# Nanobody substitutions against a phage terminase small subunit

The target is the phage terminase small subunit from Corynebacterium pseudopelargi: MLSAFDDEVEALRAGRDLNHFDLAAVETVAGLILRVREAQEVIQREGTIVDDGKGFPVEHPALVIEKRASQEIRGWVQQRPDLFGQQKQSRRARGGSGLKAV

The starting nanobody, numbered sequentially along its chain, is: QVQLVESGGGLVQAGGTLKLSCAASGSISIFNILAWYRQAPGKQRELVASITIVDITNYADSVKGRFTISKDNAENTLYLRMNSLKPEDTAVYYCKAVYYASRRRASYWGQGTQVTVSS

Here is the predicted structure of the unmutated complex.
Amino acid sequence: MLSAFDDEVEALRAGRDLNHFDLAAVETVAGLILRVREAQEVIQREGTIVDDGKGFPVEHPALVIEKRASQEIRGWVQQRPDLFGQQKQSRRARGGSGLKAV
Amino acid sequence: QVQLVESGGGLVQAGGTLKLSCAASGSISIFNILAWYRQAPGKQRELVASITIVDITNYADSVKGRFTISKDNAENTLYLRMNSLKPEDTAVYYCKAVYYASRRRASYWGQGTQVTVSS
Repeated sequence: MLSAFDDEVEALRAGRDLNHFDLAAVETVAGLILRVREAQEVIQREGTIVDDGKGFPVEHPALVIEKRASQEIRGWVQQRPDLFGQQKQSRRARGGSGLKAV
Repeated sequence: QVQLVESGGGLVQAGGTLKLSCAASGSISIFNILAWYRQAPGKQRELVASITIVDITNYADSVKGRFTISKDNAENTLYLRMNSLKPEDTAVYYCKAVYYASRRRASYWGQGTQVTVSS
């Protein structure tokens, strides 16, 4: 049965004849993209700032999920540009270089 | 319902450059996948290039390094820049948009634009 996962795999595969390991990598990234999409839908519906159950404003937990999935996707694109090509980088003004104190 | 209209096709000599446009009647930022396909006479339609909602781009091996897919959300337009064109690139080029959310899934196709590359 066709699904959103199958659509993402088809797009990432781009009609190429991939070996088993490369297809598994494509499927992993497709799943991460779905996770990003699902988190974005929750955030769109609920906003980026929510109540922690005690009236205190906090960042929506889905933002963490979105960030982690996006970071993993960037890692795959950097590790396997032969498979994933070039991801259009967030603008240089975004600070998406990953420099952050531990 | 979203309508997609391709333009920018035409006749070009081998080695030339064309830029195809696919104008959408609505916002393209909602689509999970935007893609270009092509169909040469007597052949099946094949994916040429795709861009996902996280801006990962991918290309068929036959066009990689020569073609570039891009989008402009402000203009609601998908592009395909085609460099170093070969006679083998002769085909009708179609844009495709795929939407999915909350178990709803739809895809839309343009009418196509002819690209002819003479040797």

All structures and binding outcomes here are computed predictions, not measurements.

1. Isoleucine in place of the nanobody's Thr57, with valine in place of Arg105, is predicted to weaken binding. Thr57 hydrogen-bonds to the target's Gln86 backbone, and Arg105 forms a salt bridge with its Asp7. Neither new side chain can do that polar work, though the candidate has no reliable pose to confirm the cause.

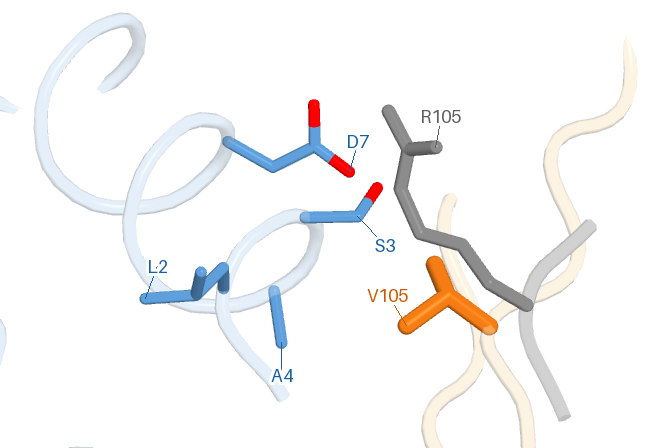
Valine in place of Arg105 near the target's Leu2 and Asp7, with the old side chain gray, the new one orange and target residues blue. Each close-up shows one of several predicted models, with close polar atoms joined by dashes; the text counts only contacts that most of the models share.

2. Glycine in place of both Asp55 and Arg103 gives a predicted gain, making this the incumbent. Gly55 keeps the backbone hydrogen bond to the target's Lys88, which needs no side chain, and position 103 has no steady contact either way. Val54 newly reaches the target's Ile73, and Ala101 its Glu41, perhaps because glycine lets the loops adjust.

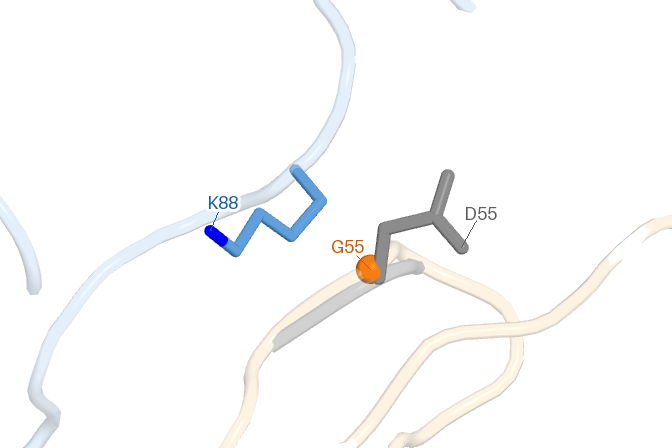
Glycine in place of Asp55, beside the target's Lys88.

3. Glutamate in place of Ile53 and alanine in place of Asn58 bring a large predicted gain, and both carry forward. Glu53 rests against the target's Ile33, which Ile53 only grazed, despite nearby like-charged Glu8. Ala58 gives up a hydrogen bond to the target's Arg16 but still touches Leu12. Thr57 gains a backbone bond to the target's Gly85 as those to Gln87 and Lys88 disappear, suggesting that CDR2 reseats.

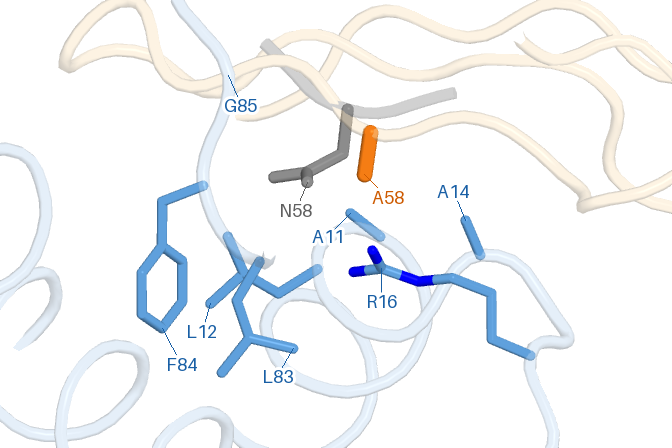
Alanine in place of Asn58, near the target's Leu12, Arg16 and Phe84.

4. With threonine in place of Asn32 and phenylalanine in place of Ile56, predicted binding weakens sharply. Thr32 leans on the target's Arg37, which Asn32 only brushed. Phe56 keeps the target's Leu12 and Val77 and reaches Val29, Ile33, Ile73 and Gln86, but loses Phe84. Thr52 also leaves the target's Leu12 and Ile33, so the ring may crowd its neighbor out of this hydrophobic patch.

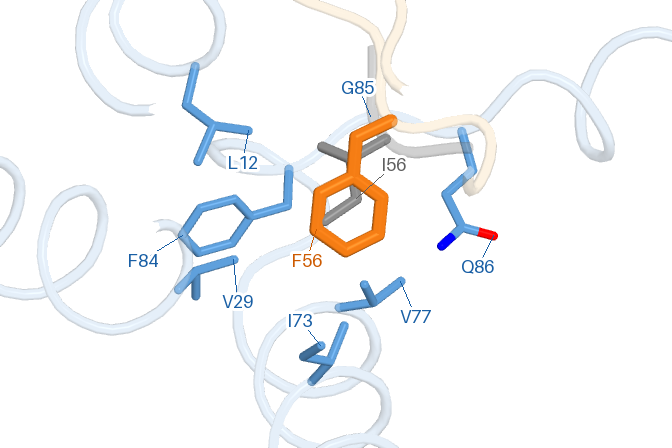
Phenylalanine in place of Ile56, among the target's Leu12, Val29, Ile73, Val77 and Phe84.

5. Aspartate in place of Glu53, plus glutamate in place of Ser102, leaves predicted binding about the same, so the incumbent stays. The shorter Asp53 forms a salt bridge with the target's Arg37 but leaves its Ile33, and Glu102 gains a backbone hydrogen bond to its Glu41. Thr52 again loses its hydrophobic contacts, so gains and losses may cancel.

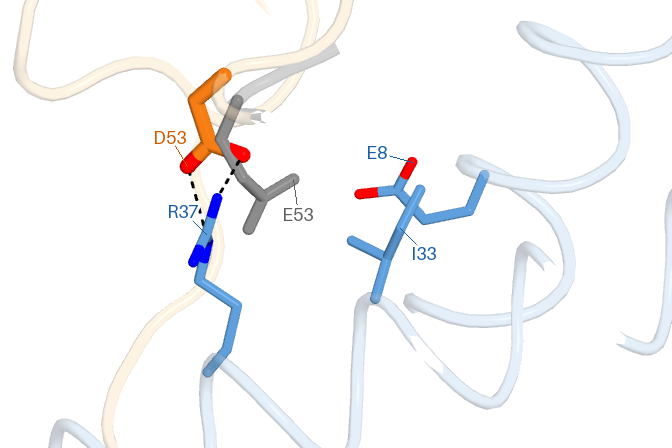
Aspartate in place of Glu53, near the target's Glu8, Ile33 and Arg37.

6. A large predicted loss follows from arginine in place of Glu53 and leucine in place of Val98. No dependable pose emerges. Reversing the charge at 53 might suit the target's Glu8, but could repel its Arg37. Val98 only skims the target's Asp7, so the old contacts say little about leucine.

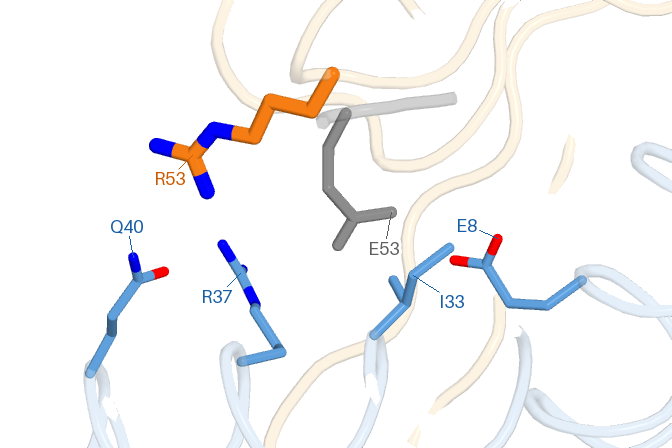
Arginine in place of Glu53, overlaid on the earlier pose near the target's Glu8 and Arg37.

7. Serine in place of Ala58, with isoleucine in place of Val98, is predicted to strengthen binding and becomes the incumbent. Ser58 still touches the target's Leu12, and its small hydroxyl side chain comes with a hydrogen bond to that residue's backbone. The longer Ile98 settles against the target's Asp7. Glu53 now forms a salt bridge with the target's Arg37, while Tyr100 moves its hydrogen bond from Glu8 to Asp7.

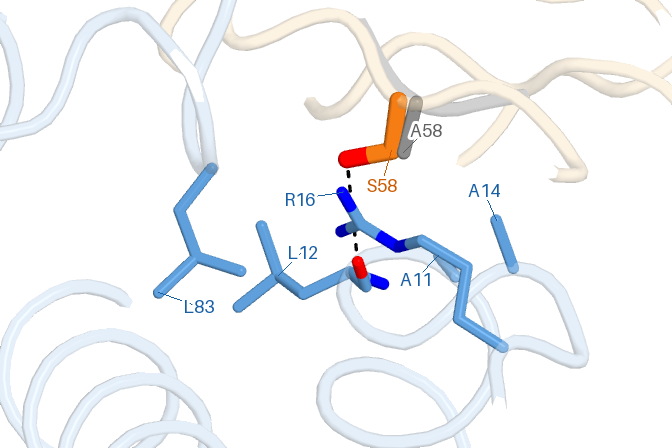
Serine in place of Ala58, near the target's Ala11, Leu12 and Arg16.

8. Lysine in place of Ser50 and serine in place of Thr57 are predicted to weaken binding greatly, with no trustworthy pose. Ser50 lies against the target's Ala11 and hydrogen-bonds to its backbone, probably leaving little room for lysine. Ser57 retains a hydroxyl but lacks the methyl group that may help Thr57 sit against the target's Gln87.

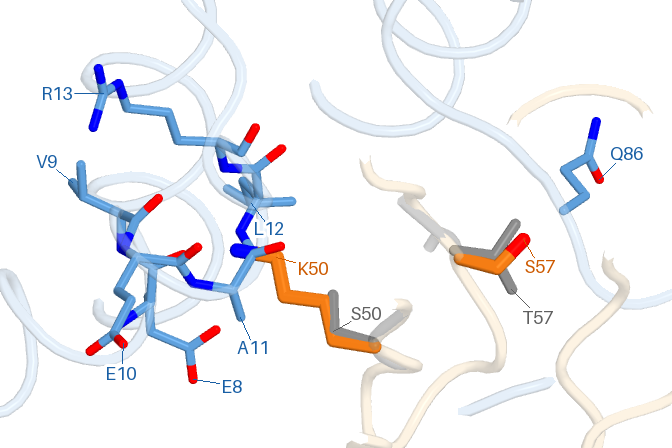
Serine in place of Thr57 and lysine in place of Ser50, overlaid on the earlier pose near the target's Ala11 and Gln86.

9. Tyrosine in place of both Ser50 and Ile98 produces a large predicted loss. The pose is unresolved, but both old residues sit directly against the target's helix, at Ala11 and Asp7 respectively. An aromatic ring at either site could hold the nanobody away from that surface.

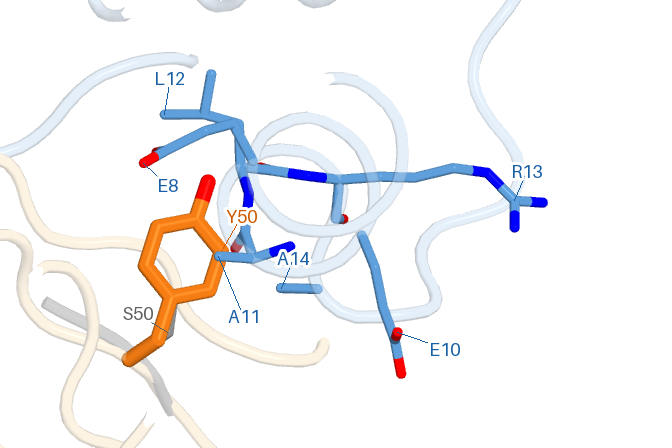
Tyrosine in place of Ser50, overlaid on the earlier pose near the target's Ala11 and Ala14.

10. Predicted binding falls steeply with lysine in place of Thr57 and asparagine in place of Ser58. Asn58 keeps serine's contacts with the target's Leu12 and adds a hydrogen bond to Arg16. Lys57, however, loses threonine's bonds to the target's Gly85 and Gln86, and Ile51, Ser70 and Lys71 all release its Gln87. Losing hold of that loop is the likelier cause.

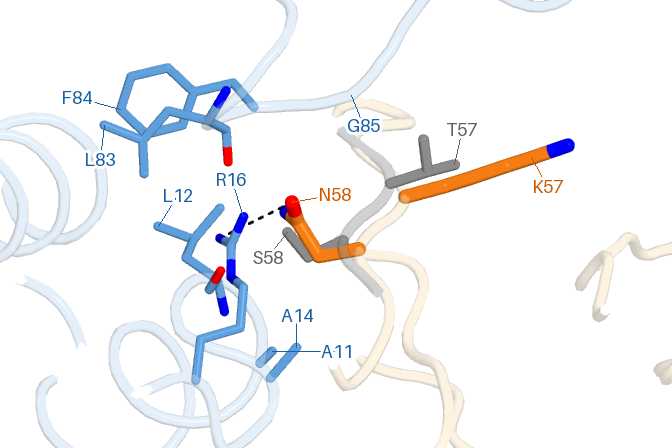
Asparagine in place of Ser58 and lysine in place of Thr57, near the target's Leu12, Arg16 and Gly85.

11. Alanine in place of Val54, together with arginine in place of Tyr100, is predicted to weaken binding severely and gives no credible pose. Alanine probably cannot span the target's Ile33 and Ile73 as valine does. Arginine might pair with the target's Asp7, but it replaces a ring that also covers Ala4 and Arg37, and could repel the latter.

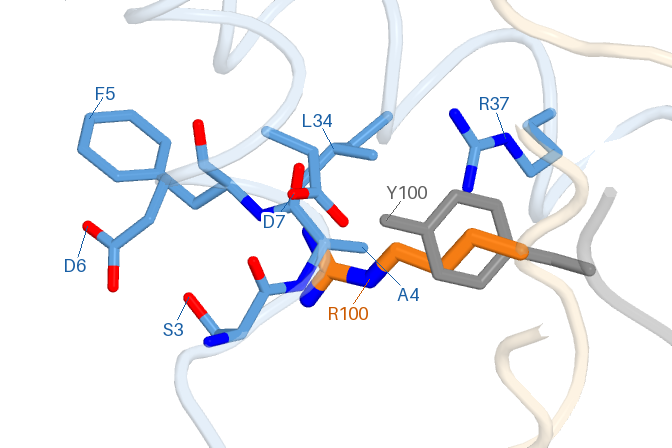
Arginine in place of Tyr100, overlaid on the earlier pose near the target's Ala4, Asp7 and Arg37.

12. Asparagine in place of both the nanobody's Ile33 and Ile51 yields a predicted loss. Asn33, in CDR1, trades packing against the target's Asp7, Glu8 and Ala11 for a hydrogen bond to Glu8, while Asn51 loses Gln87. The pose shifts, and Thr57 releases the target's Gly85 and Gln86. The new polar contacts apparently do not repay what is lost.

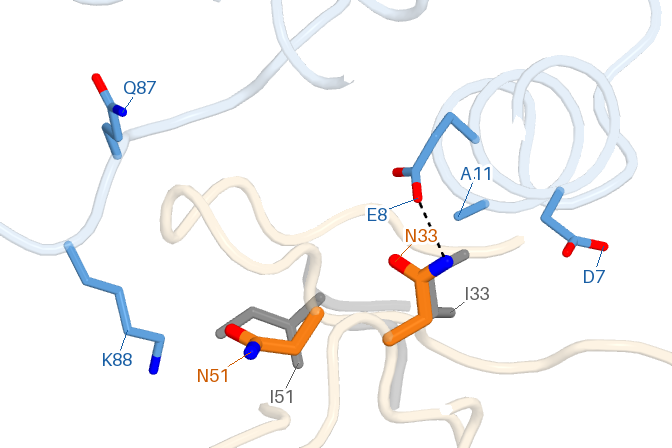
Asparagine in place of the nanobody's Ile33 and Ile51, near the target's Glu8, Ala11 and Gln87.

13. Glycine in place of Ser58 and alanine in place of Tyr59 are predicted to weaken binding. Gly58 loses both the hydrogen bond and the packing at the target's Leu12, while position 59 remains marginal to the interface. Contacts with the target's Gly85 and Gln87 also drop away. Position 58 may need some side chain, although Tyr59 could be supporting CDR2 from within.

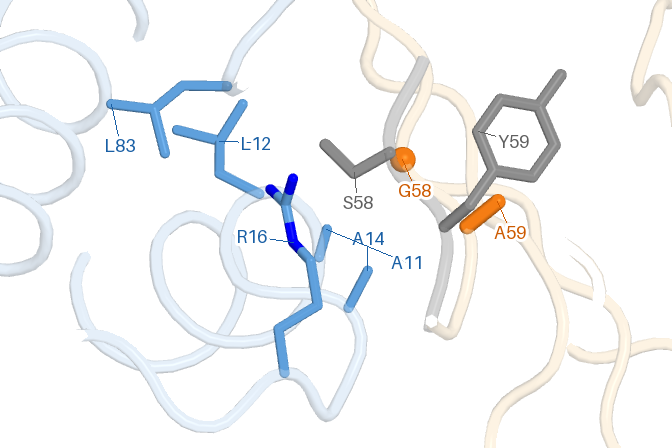
Glycine in place of Ser58 and alanine in place of Tyr59, near the target's Leu12, Ala14 and Arg16.

14. Arginine in place of Ser58, with aspartate in place of Tyr100, leads to a heavy predicted loss and an uncertain pose. Arg58 would bring bulk and positive charge close to the target's Arg16. Asp100 would put a negative charge where tyrosine hydrogen-bonds to the target's Asp7. Either mismatch could be enough.

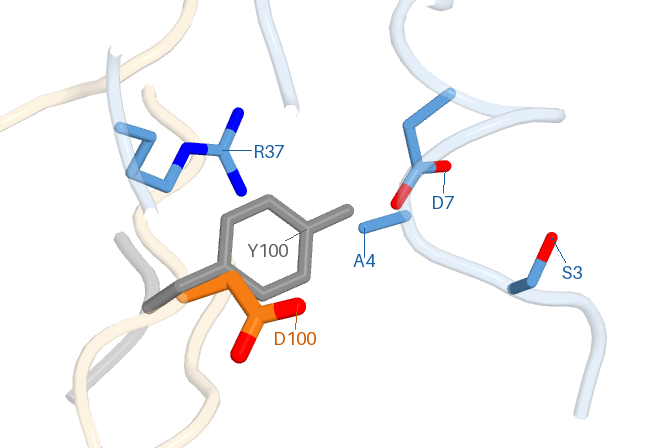
Aspartate in place of Tyr100, overlaid on the earlier pose near the target's Asp7 and Arg37.

15. The prediction for arginine in place of Thr57 and threonine in place of Tyr100 is much weaker binding. The nanobody shifts, leaving Arg57 away from the target's Gly85 to Gln87 stretch and just grazing its Lys100. Thr100 holds none of tyrosine's contacts, suggesting that a hydroxyl without the ring's reach is insufficient.

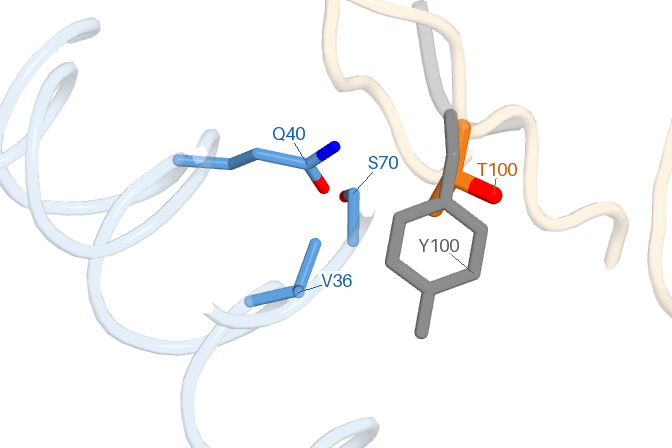
Threonine in place of Tyr100, with the old binder overlaid on the new pose near the target's Val36, Gln40 and Ser70.

16. Aspartate in place of Glu53 and methionine in place of Arg105 cause a large predicted loss, without a reliable pose. Methionine is long but uncharged, so it cannot keep the salt bridge to the target's Asp7. Asp53 was tolerated in candidate 5, which points toward Met105, though the background and partner substitution differ.

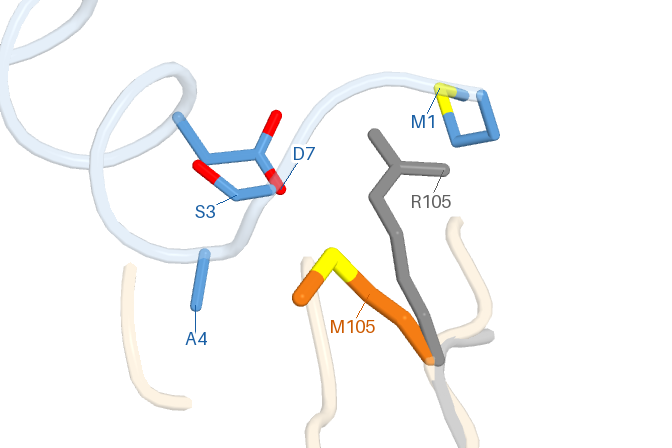
Methionine in place of Arg105, overlaid on the earlier pose near the target's Ser3 and Asp7.

Candidate 7 is the best overall, with a confidently modelled interface and a large predicted gain over the start. It carries Glu53, Gly55, Ser58, Ile98 and Gly103.

Its sequence is: QVQLVESGGGLVQAGGTLKLSCAASGSISIFNILAWYRQAPGKQRELVASITEVGITSYADSVKGRFTISKDNAENTLYLRMNSLKPEDTAVYYCKAIYYASGRRASYWGQGTQVTVSS

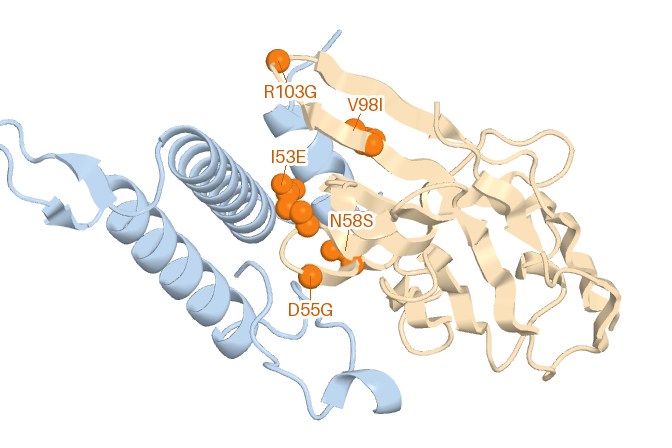
The final complex, with the target pale blue, the nanobody pale orange and side chains that differ from the start as orange spheres.

Substitutions came in pairs, so preferences at single positions are inferences. Along the target's first helix, the predictions favor Tyr100's ring across Ala4 and Asp7, Arg105's positive charge at Asp7, isoleucines at nanobody positions 33 and 98, and a small Ser50 against Ala11. On the target's hydrophobic patch of Leu12, Ile33, Ile73, Val77 and Phe84, they favor modest branched side chains at 52, 54 and 56. They also favor an acid at 53 facing the target's Arg37, a small side chain at 58 (best as serine) against its Leu12, and Thr57 and Ile51 holding its Gly85 to Gln87 loop.

The predictions disfavor bulk at 50 and 56, arginine at 53 or 58, polar replacements for Ile33 and Ile51, and every tested exchange of Thr57, Tyr100 or Arg105.